# Mutating a nanobody against a putative pterin-4-alpha-carbinolamine dehydratase

The target is a putative pterin-4-alpha-carbinolamine dehydratase from Bacillales.

Target sequence: MRRLDGMEIDEYVSRLSSWKLDGKFILKRYRFREFLKGVAFVNDIAELSEERQHHPFISIDYKLVTLRLTTWSAGGLTDLDFELAKKYDEIFEKYTI

Starting nanobody, numbered sequentially: QVQLQESGGGLVQPGGSLRLSCAASGFSIKKYIMSWVRQAPGEGREWVSFILSKINFKYYADSVKGRFTIARDNVKNTLYLLMDSLKSDDTAVYYCAKIKIIKGPGAEVYWGQGTQVTVSS

Folding the sequences together gives this model.
Amino acid sequence: MRRLDGMEIDEYVSRLSSWKLDGKFILKRYRFREFLKGVAFVNDIAELSEERQHHPFISIDYKLVTLRLTTWSAGGLTDLDFELAKKYDEIFEKYTI
Amino acid sequence: QVQLQESGGGLVQPGGSLRLSCAASGFSIKKYIMSWVRQAPGEGREWVSFILSKINFKYYADSVKGRFTIARDNVKNTLYLLMDSLKSDDTAVYYCAKIKIIKGPGAEVYWGQGTQVTVSS
Repeated sequence: MRRLDGMEIDEYVSRLSSWKLDGKFILKRYRFREFLKGVAFVNDIAELSEERQHHPFISIDYKLVTLRLTTWSAGGLTDLDFELAKKYDEIFEKYTI
Repeated sequence: QVQLQESGGGLVQPGGSLRLSCAASGFSIKKYIMSWVRQAPGEGREWVSFILSKINFKYYADSVKGRFTIARDNVKNTLYLLMDSLKSDDTAVYYCAKIKIIKGPGAEVYWGQGTQVTVSS
């Protein structure tokens, strides 16, 4: 899996909502109005990540869920990281209403 | 009908250990987010731990991280909470909970009757 260069990364990040570059990772903080919806979101994230065999770091701080993504085998970010980031945003939309 | 029966509570010295069990009937625990919740005297309920429905992803409150372990046995349809290094702050009624996420606000939460854990101070 090919490691992206800085220009490719900047292009991807510019197209995403509230994902930030942090070293070799991208990260996003998802805030929930209800704690259990955050837990349910993590359950959905875990299912997709296991299906794709590609896993973010996941943390839950009460109503705040933080995801951090990288491709360890590539030593940085790949197309898969950005594909998953987009899918995680789509999953989050189930919980915004 | 959904039933959750907690057991394994009791009186324990600080630094001691207990294993709580929650026998479930009327549904399969592997299909739902399962949780342990505790309520200390005069306080609100605190979510202690969760185990996710489709994989063994586990969450712990900061107050219990490194000391408590949630586990499930899908064959026995039983949820466990292994509690080590118990402190007086852990004194509470511990409830097993089944969580069903619904559309819109809130969630459907089914509770057991609870089991008392008392850590002498």

All structures and outcomes here are computed predictions, not laboratory measurements.

## Step 1: L52Q, K54Y and I55V

What do L52Q, K54Y and I55V do in the nanobody's CDR2 loop?

Prediction: The variant ranks lower than the starting design. The mutations make one hydrophobic side chain polar, trade a positive charge for an aromatic ring and shorten an isoleucine. Neither design has a reliable placement on the target, so contacts cannot explain the drop. The starting design remains the parent sequence, the one each step builds on.

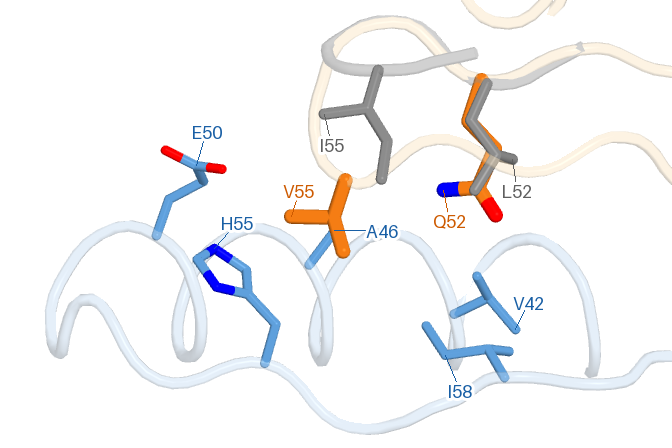
I55V and L52Q near target V42, A46 and E50, with the old binder overlaid on the new pose; old side chains are gray, new ones orange and target residues blue. Only one of the repeated predictions is pictured each time, with dashes for its possible hydrogen bonds; some don't hold up in repeat predictions, and the text doesn't count them.

## Step 2: S53P and A107V

How does the binder respond to S53P in CDR2 and A107V in CDR3?

Prediction: Its predicted affinity is higher, and both mutations enter the parent sequence. A defined binding mode emerges, with binder V107 against target L36 and binder P53 just grazing target N43. Valine offers more hydrophobic surface than alanine, and proline may stiffen CDR2, but their contributions cannot be separated.

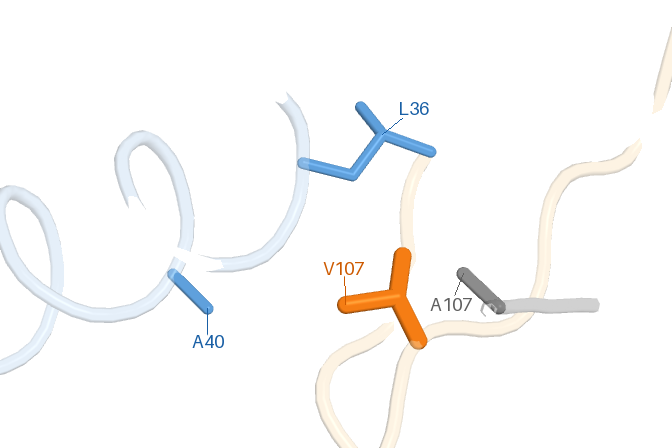
A107V beside target L36 and A40.

## Step 3: F57L and V107I

What comes of pairing a smaller CDR2 residue, F57L, with a larger CDR3 residue, V107I?

Prediction: The ranking is about the same, and neither mutation is kept. Binder F57 lies against target V42, I58 and I60, whereas leucine reaches only I58. Meanwhile, binder I107 keeps target L36 and adds K37 and A40. A loss and a gain may cancel, or both may matter little.

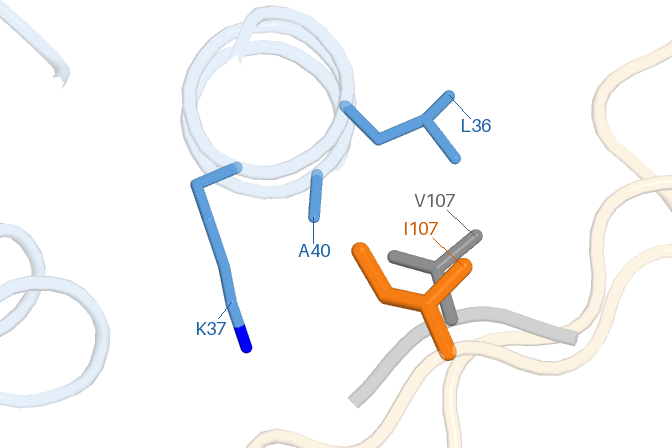
V107I with target L36, K37 and A40.

## Step 4: G104R

Does adding a long, positively charged side chain to CDR3 with G104R matter?

Prediction: Computed affinity is essentially unchanged. Neither glycine nor arginine holds a consistent contact with the target here, and binder F57 loses touch with target V42. The parent sequence keeps its glycine.

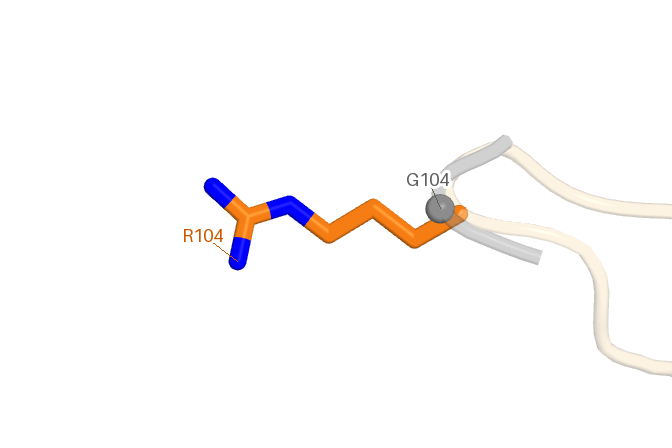
G104R in the binder, with no target residue close enough to draw.

## Step 5: F50M, I55K and I101E

How do F50M and I55K in CDR2 fare alongside I101E in CDR3?

Prediction: The combination is computed to be strongly unfavorable and is dropped. In the parent sequence, binder F50 touches target V39 and I60, binder I55 meets target A46 and E50, and binder I101 rests on target A40 and N43. The variant has no dependable pose. Putting charges where isoleucines cover a target helix may be costly, although losing the aromatic ring could also contribute.

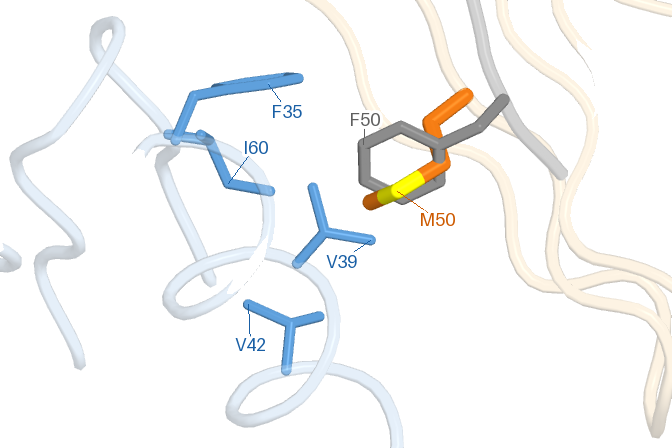
F50M among target F35, V39, V42 and I60.

## Step 6: I33Y and V107L

What happens with the larger side chains of I33Y in CDR1 and V107L in CDR3?

Prediction: This is a much poorer predicted binder, so the parent sequence stands. Before the change, binder I33 sits against target V39 and N43, and binder V107 against target L36. Afterward, the binding mode is uncertain. Tyrosine may be too bulky so close to the helix, though the leucine cannot be ruled out.

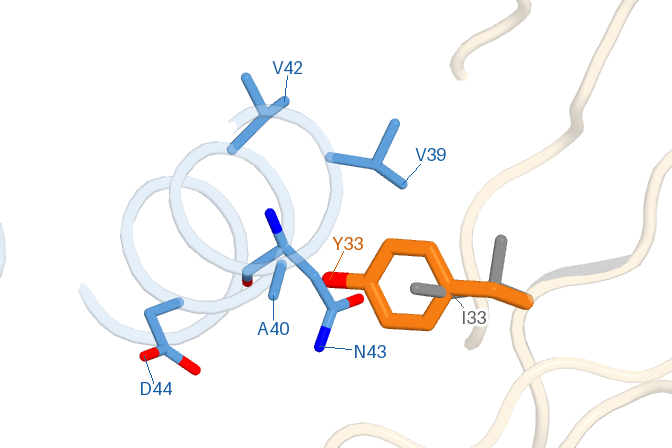
I33Y overlaid on the parent pose, near target V39, A40 and N43.

## Step 7: L52Y

What does an aromatic ring do in CDR2 when introduced by L52Y?

Prediction: The variant ranks level with the parent sequence and is not adopted. Binder L52 touches target N43. Tyrosine keeps that contact, adds target V39 and V42, and hydrogen-bonds to the V39 backbone. However, binder F50 loses target I60, which may offset the gain. More contacts at one position need not improve the whole interface.

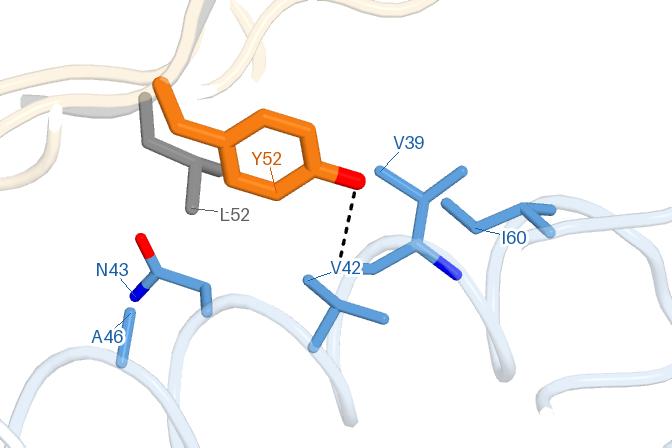
L52Y alongside target V39, V42 and N43.

## Step 8: F50W and F57V

What if F50W enlarges one CDR2 phenylalanine while F57V shrinks another?

Prediction: The pair is expected to reduce affinity sharply, and neither mutation carries forward. The original rings cover a hydrophobic patch formed by target V39, V42, I58 and I60, while the variant cannot be placed with confidence. Tryptophan may crowd the patch, valine may fall short of it, or both.

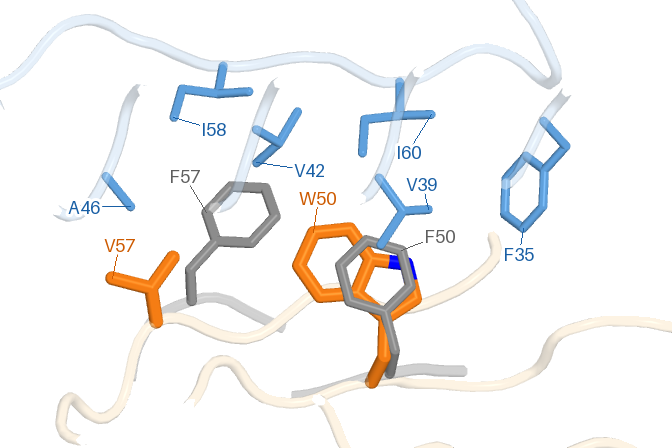
F50W and F57V near target V39, V42, I58 and I60.

## Step 9: F57I

How does F57I fare on its own?

Prediction: It ranks lower, so binder F57 stays. The phenylalanine's contacts with target V42, I58 and I60 give way to an uncertain pose. Since leucine is tolerated here alongside V107I, a ring may not be essential. Shape is a plausible explanation: isoleucine, like valine, branches next to the backbone and may fit this site less well.

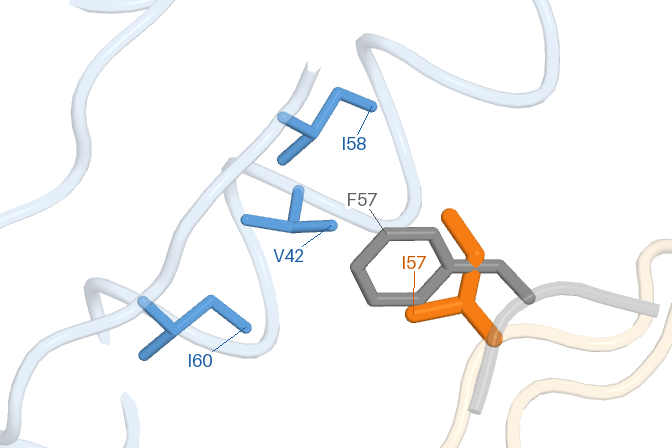
F57I with target V42, I58 and I60.

## Step 10: F50V

What is the effect of F50V, which puts a compact side chain at the base of CDR2?

Prediction: The variant is a far better predicted binder and becomes the parent sequence. Phenylalanine contacts target V39 and I60, while valine settles against target F35. The contacts alone do not explain so large a gain. Perhaps a short hydrophobic residue lets the surfaces fit more closely. That would be consistent with the results for the longer methionine and tryptophan, although both come with other mutations.

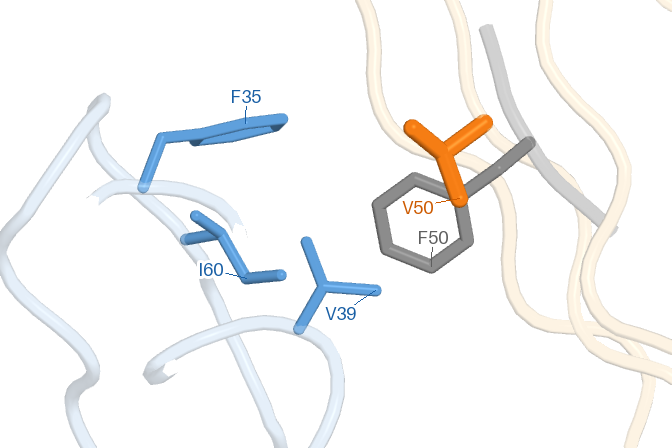
F50V next to target F35, V39 and I60.

## Step 11: Y59W and V107I

Does the extra bulk of Y59W in CDR2 and V107I in CDR3 change the ranking?

Prediction: The ranking hardly moves, and the parent sequence is retained. Tryptophan preserves the tyrosine's contacts with target F35 and I60 and adds a hydrogen bond to the I60 backbone. Binder I107 reaches target K37 as well as L36. Together the larger residues appear to be accommodated without clear benefit.

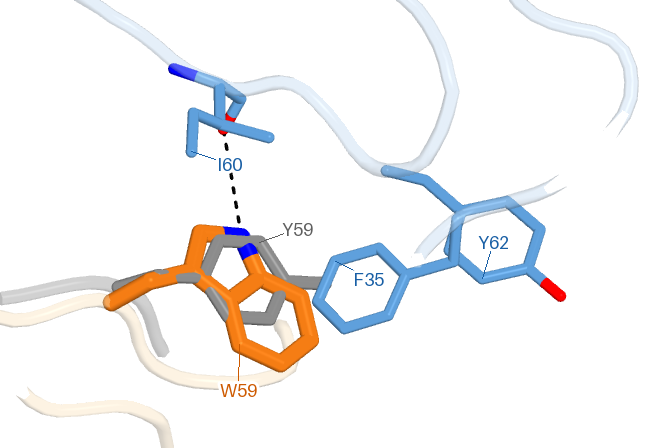
Y59W beside target F35, I60 and Y62.

## Step 12: Y59L

What if Y59L puts an aliphatic residue at the same position?

Prediction: Predicted affinity is far lower, and the tyrosine stays. Binder Y59 leans on target F35 and I60, but with leucine no clear binding mode remains. Given that tryptophan is tolerated, this site seems to need a broad aromatic surface, which leucine cannot supply despite being hydrophobic.

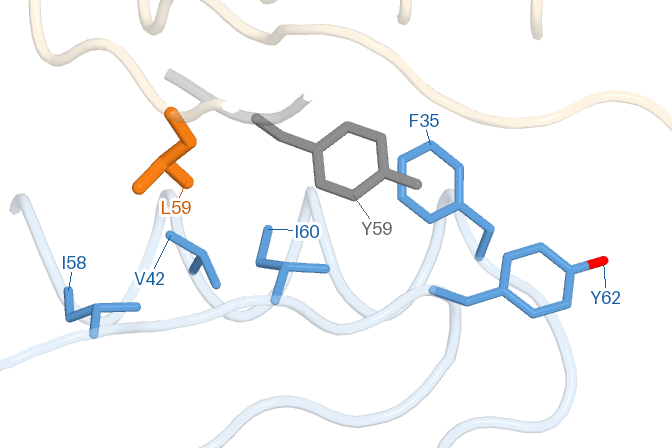
Y59L near target F35, I60 and Y62.

## Step 13: I33Q, I55F and P105L

What follows from mutating each CDR at once, with I33Q, I55F and P105L?

Prediction: The variant ranks far lower and is set aside. In the parent sequence, binder P105 nestles against target K94 and Y95, and its backbone hydrogen-bonds to target K37. Binder I33 covers target V39 and N43, and binder I55 covers target A46 and E50. The variant's placement is unreliable. Added polarity, added bulk or a looser CDR3 could each be responsible.

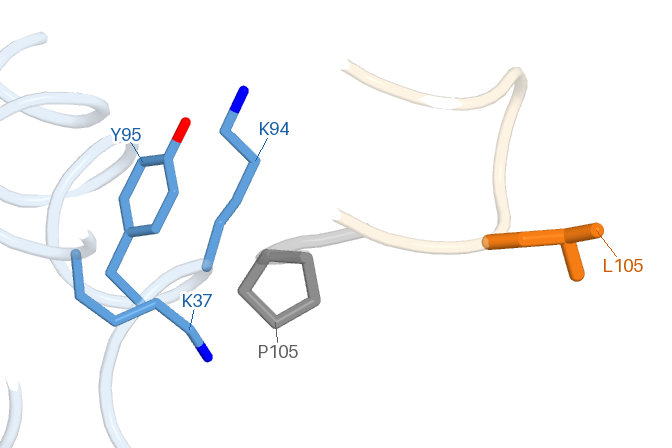
P105L overlaid on the parent pose, with target K37, K94 and Y95.

## Step 14: L52R and I55E

How does CDR2 take the opposite charges of L52R and I55E?

Prediction: The pair is computed to be highly unfavorable and is not kept. Binder L52 normally rests on target V42 and N43, and binder I55 on target A46 and E50. The charged variant has no well-defined pose. Its glutamate may be repelled by target E50, and its arginine may be costly to bury beside target V42, but neither effect is isolated.

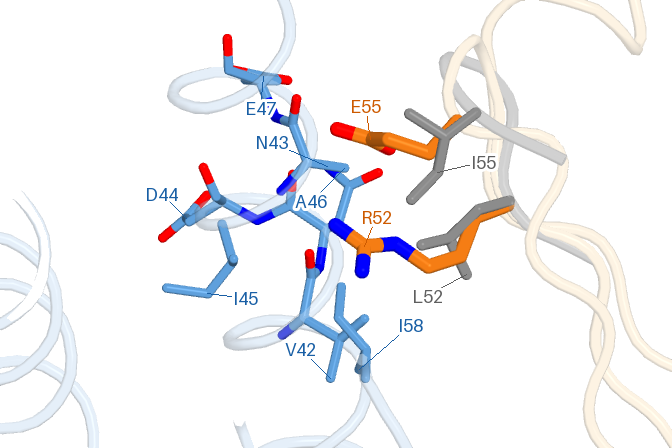
L52R and I55E overlaid on the parent pose, near target V42, N43, A46 and E47.

## Step 15: G104R

What does G104R do now that the parent sequence carries F50V?

Prediction: It is computed to be roughly neutral, so glycine remains. This time the arginine reaches the target, forming a salt bridge with D44 where glycine has no lasting contact. Binder Y59 also gains target Y62. However, binder P105 loses its backbone hydrogen bond to target K37, possibly cancelling those gains.

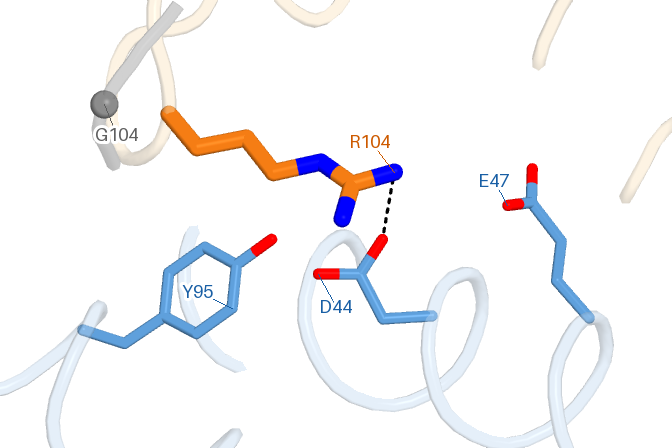
G104R with target D44, E47 and Y95.

## Step 16: K100E, G104R and G106N

What happens when G104R comes with K100E and G106N, also in CDR3?

Prediction: The trio is expected to enhance affinity and joins the parent sequence. None of the original residues consistently touches the target. Now binder R104 pairs with the negative charge of target D44 and lies along target K94 and Y95. Binder Y59 gains target Y62, while binder I101 loses target N43.

Binder E100 and N106 make no persistent target contacts. Because G104R alone is neutral, one or both may help indirectly, perhaps by shaping the loop or adjusting its charge.

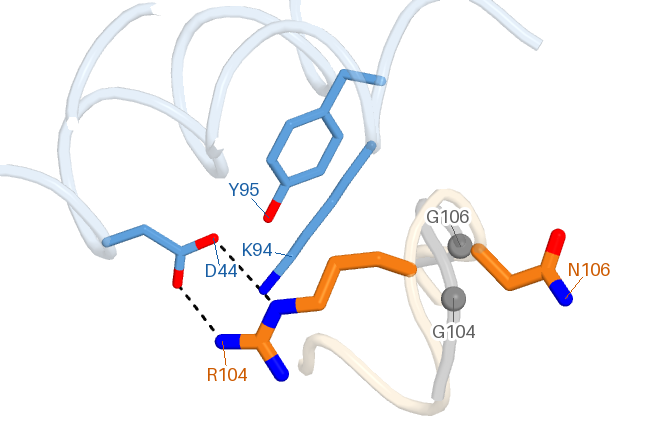
G104R and G106N, shown with target D44, K94 and Y95.

## Step 17: I101V

Does trimming one carbon from a CDR3 side chain with I101V make a difference?

Prediction: Modelled affinity stays about the same, and isoleucine is retained. Binder I101 sits against target A40, while valine only brushes target A40 and Y95. Binder R104 gains a hydrogen bond to target Y95, which may compensate for the looser fit.

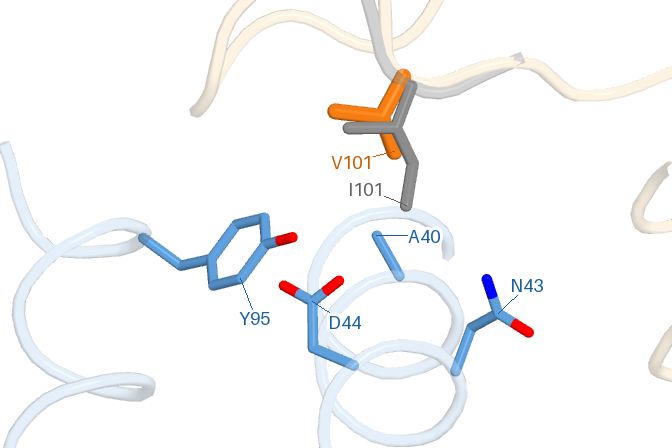
I101V near target A40, N43 and Y95.

## Step 18: R104M

What does R104M do by keeping a long side chain but removing its charge?

Prediction: The result is a poorer predicted binder, so arginine stays. Methionine still lies against target K94 and Y95 but cannot form the salt bridge to target D44. Binder P105 also loses target I97. This suggests that the charge contributes in this version of the loop, even though arginine alone brings no gain in earlier ones.

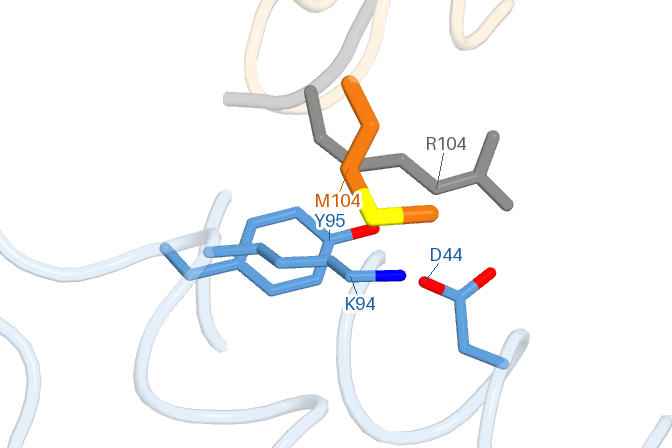
R104M beside target D44, K94 and Y95.

## The design with F50V, S53P, K100E, G104R, G106N and A107V

The best design overall comes from step 16. It ranks far higher than the start and has a confidently predicted interface.

Final sequence: QVQLQESGGGLVQPGGSLRLSCAASGFSIKKYIMSWVRQAPGEGREWVSVILPKINFKYYADSVKGRFTIARDNVKNTLYLLMDSLKSDDTAVYYCAKIEIIKRPNVEVYWGQGTQVTVSS

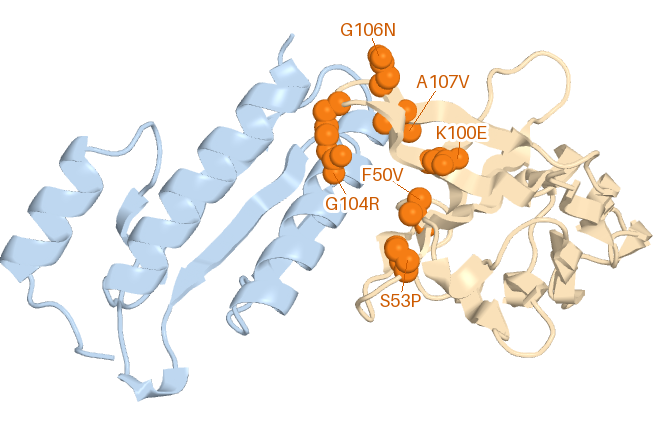
The whole final complex, with the target pale blue, the binder pale orange and side chains that differ from the start as orange spheres.

## What this target wants from a binder

The predictions favor hydrophobic coverage of the target helix from F35 to E50 and the neighboring strand residues I58 and I60. Binder W47, in the framework, joins I99 and V107 around target L36. Binder I33, L52, I55 and I101 follow the helix onward.

Size and shape matter within that surface. The favored binder has a small valine at 50 against target F35 and V39, phenylalanine at 57 against the strand, and an aromatic residue at 59 against target F35, I60 and Y62. Tyrosine at binder position 52 and valine at 101 are tolerated without gain. Binder P53 and V107 are favored as a pair.

At the more polar edge, the predictions favor binder R104 reaching target D44, accompanied by binder E100 and N106. Next to it, binder P105 hydrogen-bonds through its backbone to target K37 and rests on target Y95 and I97.

The clearest binder mutations to avoid are Y59L, F57I and R104M, each predicted to be unfavorable alone. The predictions also disfavor combinations that put charges at binder positions 52, 55 or 101, enlarge position 50, or replace I33 or P105, though the individual causes there remain uncertain.